The target, a tail assembly chaperone from Alphaproteobacteria (possibly one domain of it): MADRTFTITKDGDEIPVIYTDDVLSEFRENKVALVDAEIETLRDRLFDRDDPPADAPRGADTRLGIVGPLIMEALDEGKETVVAQCVLWLAARHPEITGLEIFFGQFRYVSTAGADGASSMVH

The starting nanobody: QVQLQESGGGSVQAGGSLRLSCVASGSIASIDQMDWYRQAPGKQRELVAGINGNGFKNYGDFVKGRFTISRDNAKNTVYLQMDSLKPEDTAVYYCAADEGILGVSGKRYWGHGTQVTVSS

The site is mostly helical. The binder's CDR3 lies against target K31, L34, V35 and E38 and reaches Q85 and C86. CDR1 and CDR2 gather around target T81 and Q85, beside a loop containing G78 and K79. Numbering is sequential along each chain, with no antibody scheme applied. Every structure and binding outcome here is computed, and nothing has been measured.

## Trial 1: N54G

Binder N54, in CDR2, hydrogen-bonds to target K31 and Q85. Swapping it for glycine should make binding weaker. The variant has no reliable pose. Glycine removes the whole side chain and frees the backbone, which may loosen the loop.

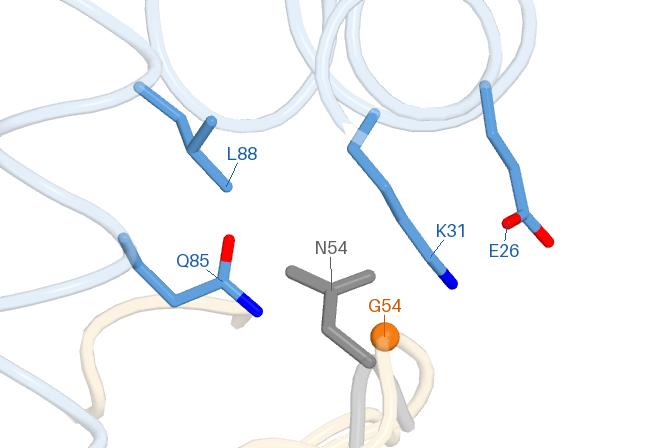
N54G near target K31 and Q85, with the old side chain gray, the new residue orange and the target blue. Only one of the repeated predictions is pictured each time, with dashes for its possible hydrogen bonds; the description keeps to bonds found in a majority of the models.

## Trial 2: I101E

In CDR3, binder I101 rests against target K31, L34, V35 and Q85, and its backbone hydrogen-bonds to E38. The prediction for I101E is a regression from the current lead, still the starting design. No dependable complex emerges. Glutamate probably fits this largely nonpolar patch poorly, and it brings a negative charge near E38.

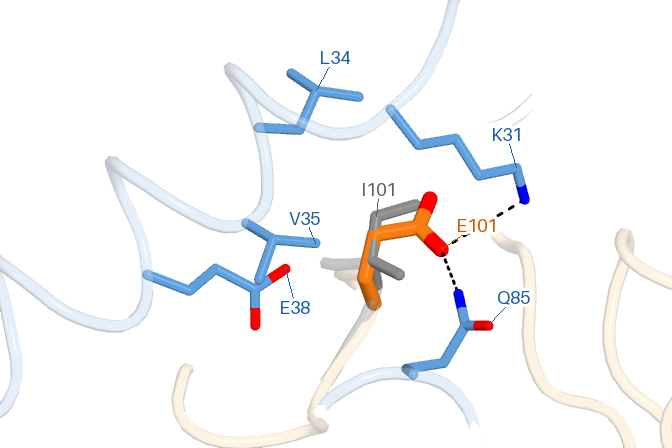
I101E with target K31, L34, V35 and E38.

## Trial 3: Q33S

Binder Q33, in CDR1, makes a hydrogen bond to target T81. With Q33S, predicted affinity is roughly retained, and the lead stands. Serine holds no consistent contact, while binder N54 picks up target V23 and F56 leaves T81. The glutamine's bond appears to be worth little.

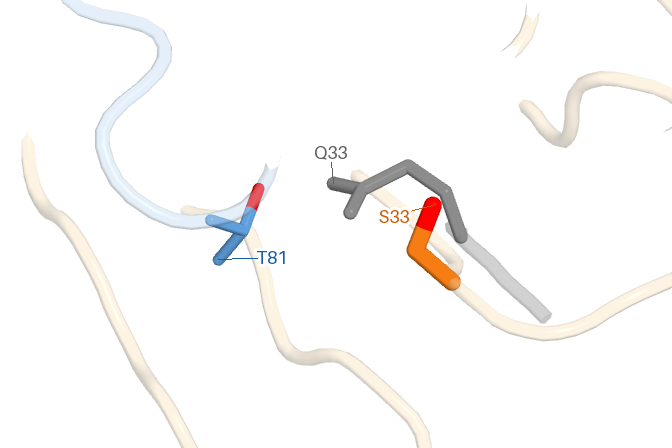
Q33S beside target T81.

## Trial 4: N52Y

Binder N52, in CDR2, sits against target T81 and hydrogen-bonds to its backbone. After N52Y, modelled binding is sharply reduced. The binder finds no convincing placement, likely because the ring is too large for a spot so close to the helix.

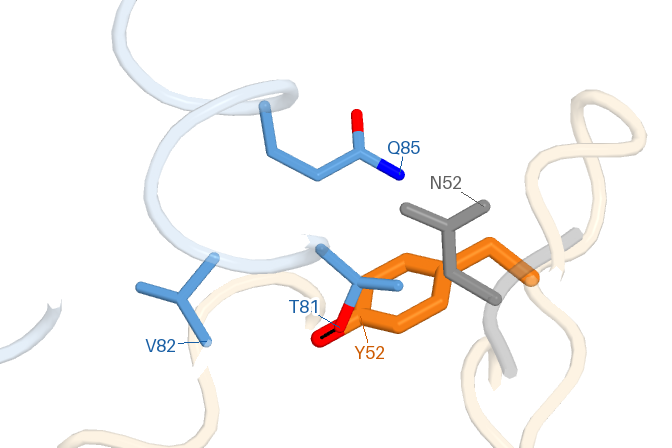
N52Y with target T81, V82 and Q85.

## Trial 5: N58Q

Binder N58, also in CDR2, touches target E80 and hydrogen-bonds to the backbone of G78. In silico, N58Q should raise affinity, and it becomes the current lead. Glutamine lies against K79 and T81 and bonds to the backbones of E80 and T81, as well as the T81 side chain. Binder N52 loses its own backbone bond to T81. The extra methylene seems to give the amide enough reach to engage the start of this helix.

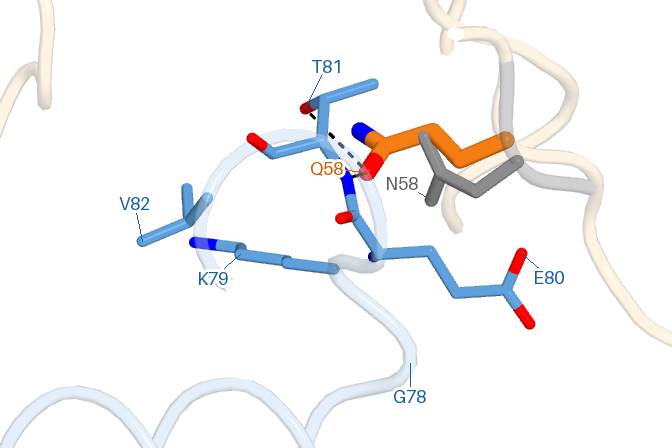
N58Q with target G78, K79, E80 and T81.

## Trial 6: F56L

In the current lead, CDR2's F56 covers target V23, T81, A84 and L88. With F56L installed, the nanobody is expected to be an inferior binder. Leucine only grazes E80, and binder S105 loses touch with target T41. The broad ring probably spans a surface that leucine cannot.

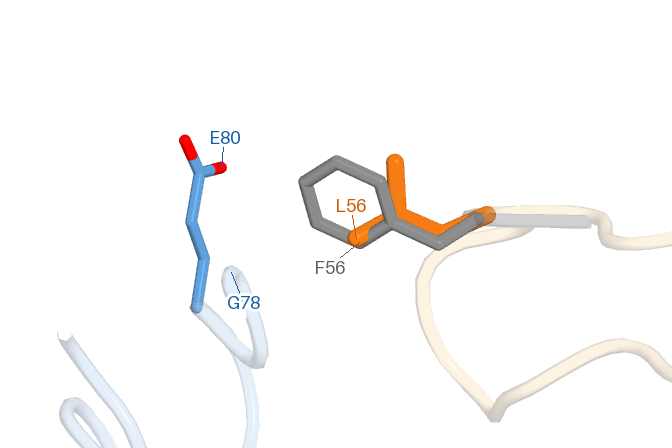
F56L, with the two binders overlaid, near target G78 and E80.

## Trial 7: S105P

Binder S105, in CDR3, leans on target T41. Introducing S105P should make binding much weaker. No trustworthy pose results. One small contact hardly accounts for that, but proline restricts the backbone and may distort the stretch of loop from 101 to 104.

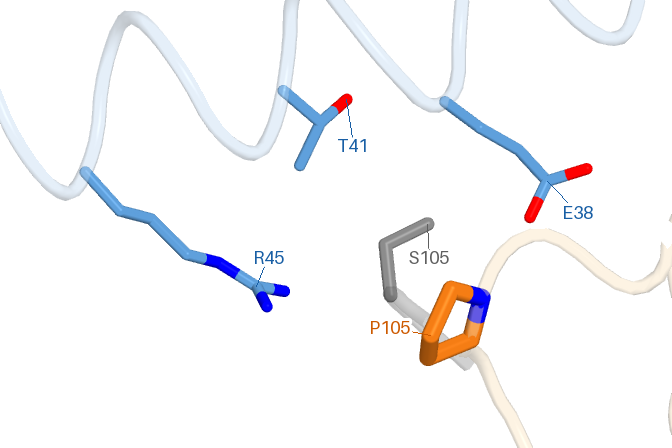
S105P, overlaid on the earlier pose, with target E38, T41 and R45.

## Trial 8: I101R

This swap returns to binder I101 and its contacts with target K31, L34, V35, E38 and Q85. I101R is predicted to be a large regression from the current lead. The complex has no well-defined arrangement. Arginine could in principle pair with E38, but both charges now fare poorly here, which suggests that the patch needs a compact nonpolar group.

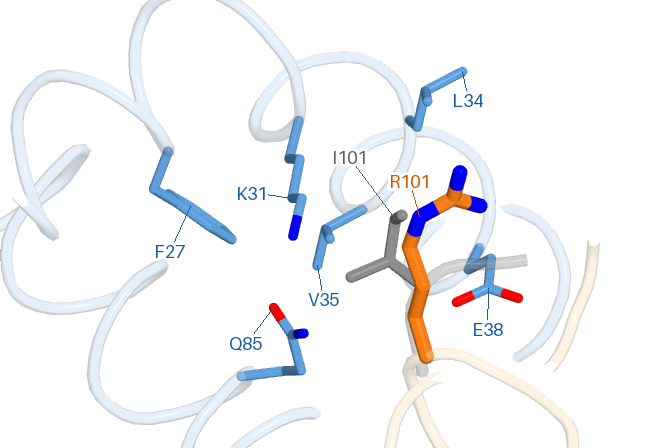
I101R with target K31, L34, V35 and E38.

## Trial 9: Q33I

In the current lead, binder Q33 both touches and hydrogen-bonds to target T81. With Q33I, computed affinity improves, and the swap joins N58Q in the lead. Isoleucine sits against T81 and V82, so nonpolar packing probably suits this spot better than an amide does. Nearby, binder N52 regains its bond to the T81 backbone and engages Q85, while N54 and I101 each give up some contact with Q85.

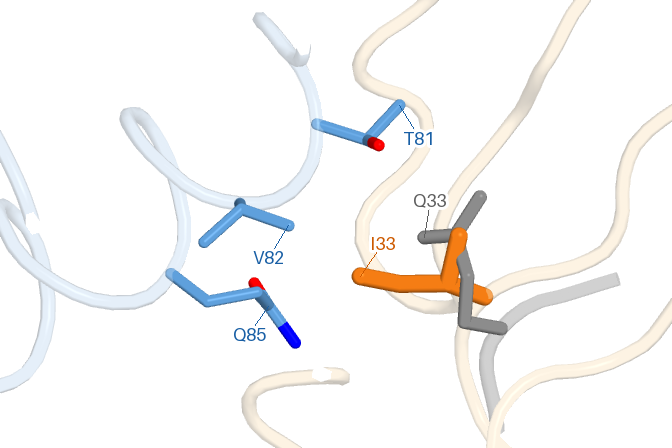
Q33I with target T81, V82 and Q85.

## Trial 10: V104L

Binder V104, in CDR3, contacts target L70. Predicted binding after V104L is essentially unchanged, so valine stays. Leucine keeps L70 and adds packing and a backbone bond with E38, but binder L102 loses target I39 and the bonds to Q85 are reshuffled. The gains and losses may simply cancel.

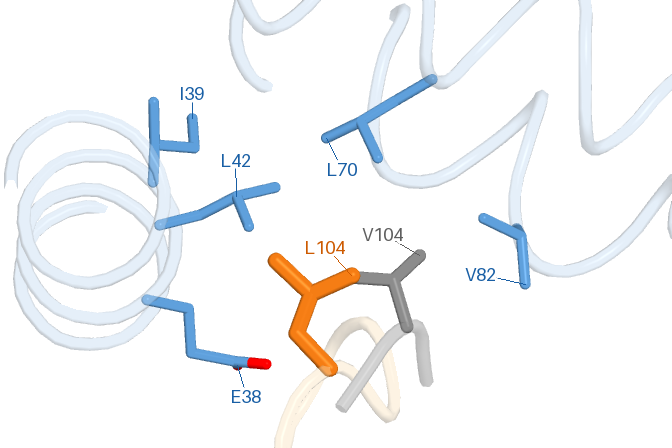
V104L with target E38, L42 and L70.

## Trial 11: Q58N

Binder Q58 lies against target K79 and T81 and hydrogen-bonds to E80 and T81. In silico, Q58N should lower affinity greatly. The binder shifts, leaving the restored asparagine at target L34, and N52 and I101 lose their bonds to Q85. This supports the idea that the longer side chain helps anchor the pose. It also suggests that I33 cannot make up for its absence.

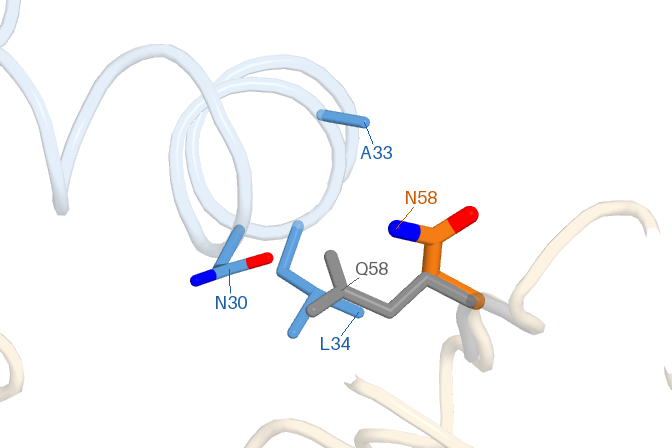
Q58N, with the two binders overlaid, near target N30, A33 and L34.

## Trial 12: N54A

Binder N54 now touches target V23 and L88 and hydrogen-bonds to K31. With N54A installed, the nanobody should be a roughly equivalent binder, and the swap is not kept. Alanine merely brushes those three residues, so the amide looks dispensable. Glycine's earlier cost may therefore come from backbone flexibility, although it was tried in a different background.

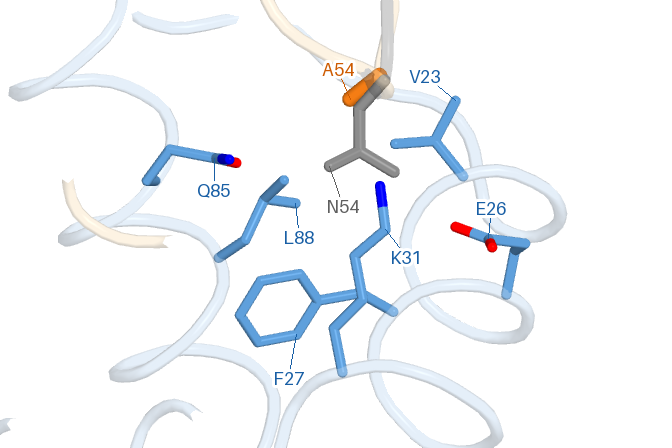
N54A with target V23, K31 and L88.

## Trial 13: I101N

In the current lead, binder I101 nestles against target K31, L34 and V35, with backbone bonds to E38 and Q85. Adding I101N should make binding far weaker. The model cannot place the variant with confidence. Asparagine is neutral and fairly small, so charge and excess length are unlikely to be the only problems at this position.

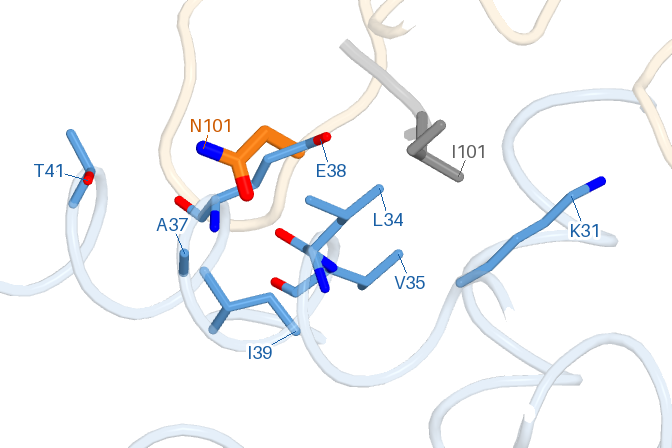
I101N, overlaid on the earlier pose, with target K31, L34, V35 and E38.

## Trial 14: I33L

Binder I33 rests on target T81 and V82. The prediction for I33L is a steep regression from the current lead. Leucine keeps only T81, and binder N52 loses its bonds to T81 and Q85, despite added packing by F56, I101 and L102. Isoleucine branches closer to the backbone, which may let it reach V82 without disturbing position 52.

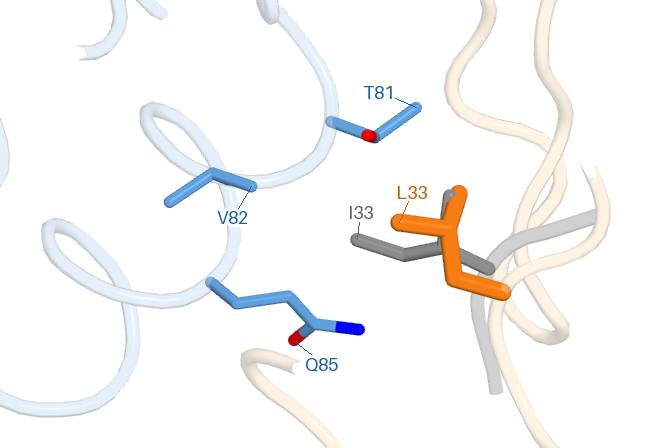
I33L with target T81, V82 and Q85.

## Trial 15: I101L

Here an isomer replaces binder I101 against target K31, L34 and V35. With I101L, expected affinity is greatly diminished. Again there is no reliable pose. Leucine is just as large and about as hydrophobic, so isoleucine's particular shape, or its effect on the loop backbone, probably matters too.

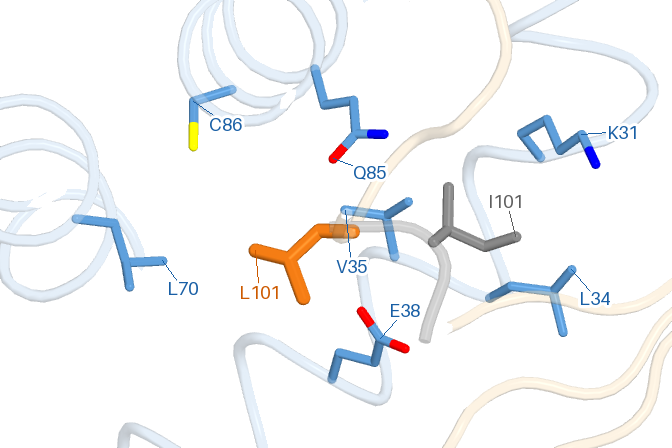
I101L with target K31, L34, V35 and E38.

## Trial 16: Q58H

Binder Q58 contacts target K79 and holds the backbones of E80 and T81 and the T81 side chain. Modelled binding after Q58H is about the same, and glutamine is retained. Histidine lies along K79, E80 and T81 and keeps a hydrogen bond to T81, while contacts around Q85 rearrange. The ring seems to supply enough reach and packing to offset the lost backbone bonds.

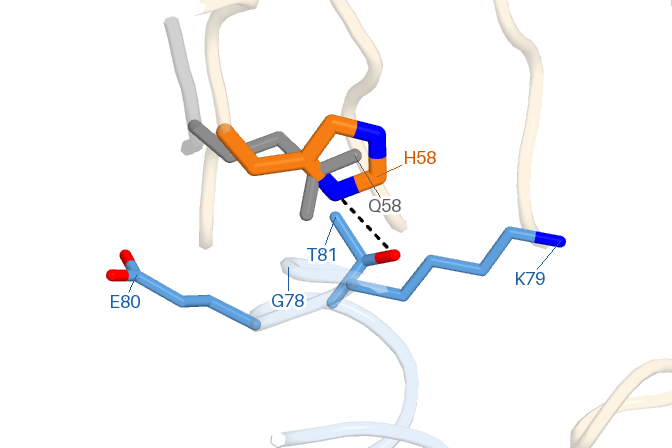
Q58H with target K79, E80 and T81.

## Trial 17: N52T

Binder N52 touches target T81 and Q85, hydrogen-bonding to the backbone of the first and to the second. In silico, N52T should raise affinity substantially, and it becomes the current lead. Threonine keeps the packing without either bond. Binder I33 gains Q85 and F56 gains E80 and T81, while N54 loses K31 and L88 and Q58 no longer packs against T81. A compact, branched residue may let its neighbours settle closer, though the contacts alone do not explain so large a gain.

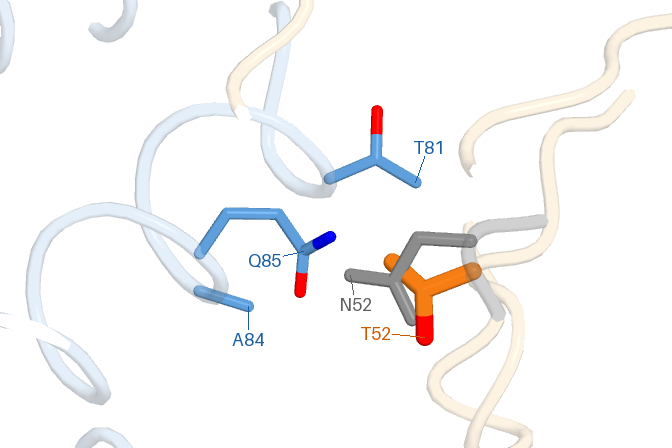
N52T with target T81, A84 and Q85.

## The resulting design

The best design carries Q33I, N52T and N58Q. It is predicted to bind far better than the start, with a confidently modelled interface.

Its sequence: QVQLQESGGGSVQAGGSLRLSCVASGSIASIDIMDWYRQAPGKQRELVAGITGNGFKQYGDFVKGRFTISRDNAKNTVYLQMDSLKPEDTAVYYCAADEGILGVSGKRYWGHGTQVTVSS

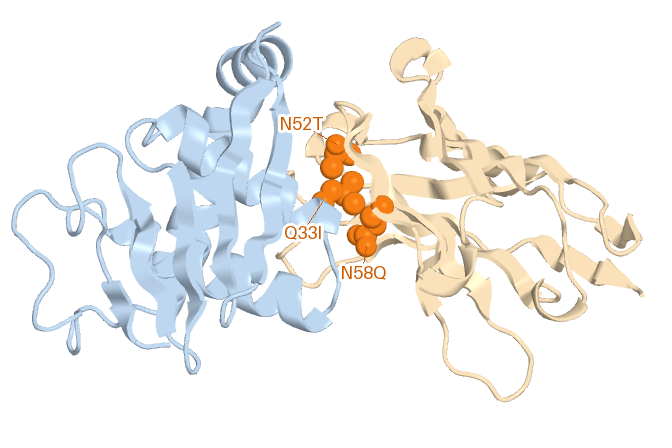
The whole final complex, with the target pale blue, the binder pale orange and the side chains that differ from the start as orange spheres.

## What this target wants

The predictions favor close, shape-specific packing around target T81, V82 and Q85, from isoleucine at binder position 33 and threonine at 52. They favor keeping the F56 ring over T81 and A84. Position 58 calls for a polar side chain long enough to reach target E80 and T81, either glutamine or histidine.

In CDR3, they favor keeping I101 against target K31, L34 and V35, since every replacement tried loses the pose. Positions 54 and 104 look more forgiving, accepting alanine and leucine respectively.

Some contacts remain untested. Binder L102 packs against target V35, I39, Q85 and C86, and D32 forms a salt bridge with K31. Binder R108 sits near the like charge of target K79.

The models argue against tyrosine at 52, glycine at 54, asparagine at 58 and proline at 105. They also disfavor leucine at 33, 56 and 101, where hydrophobicity alone does not appear to be enough.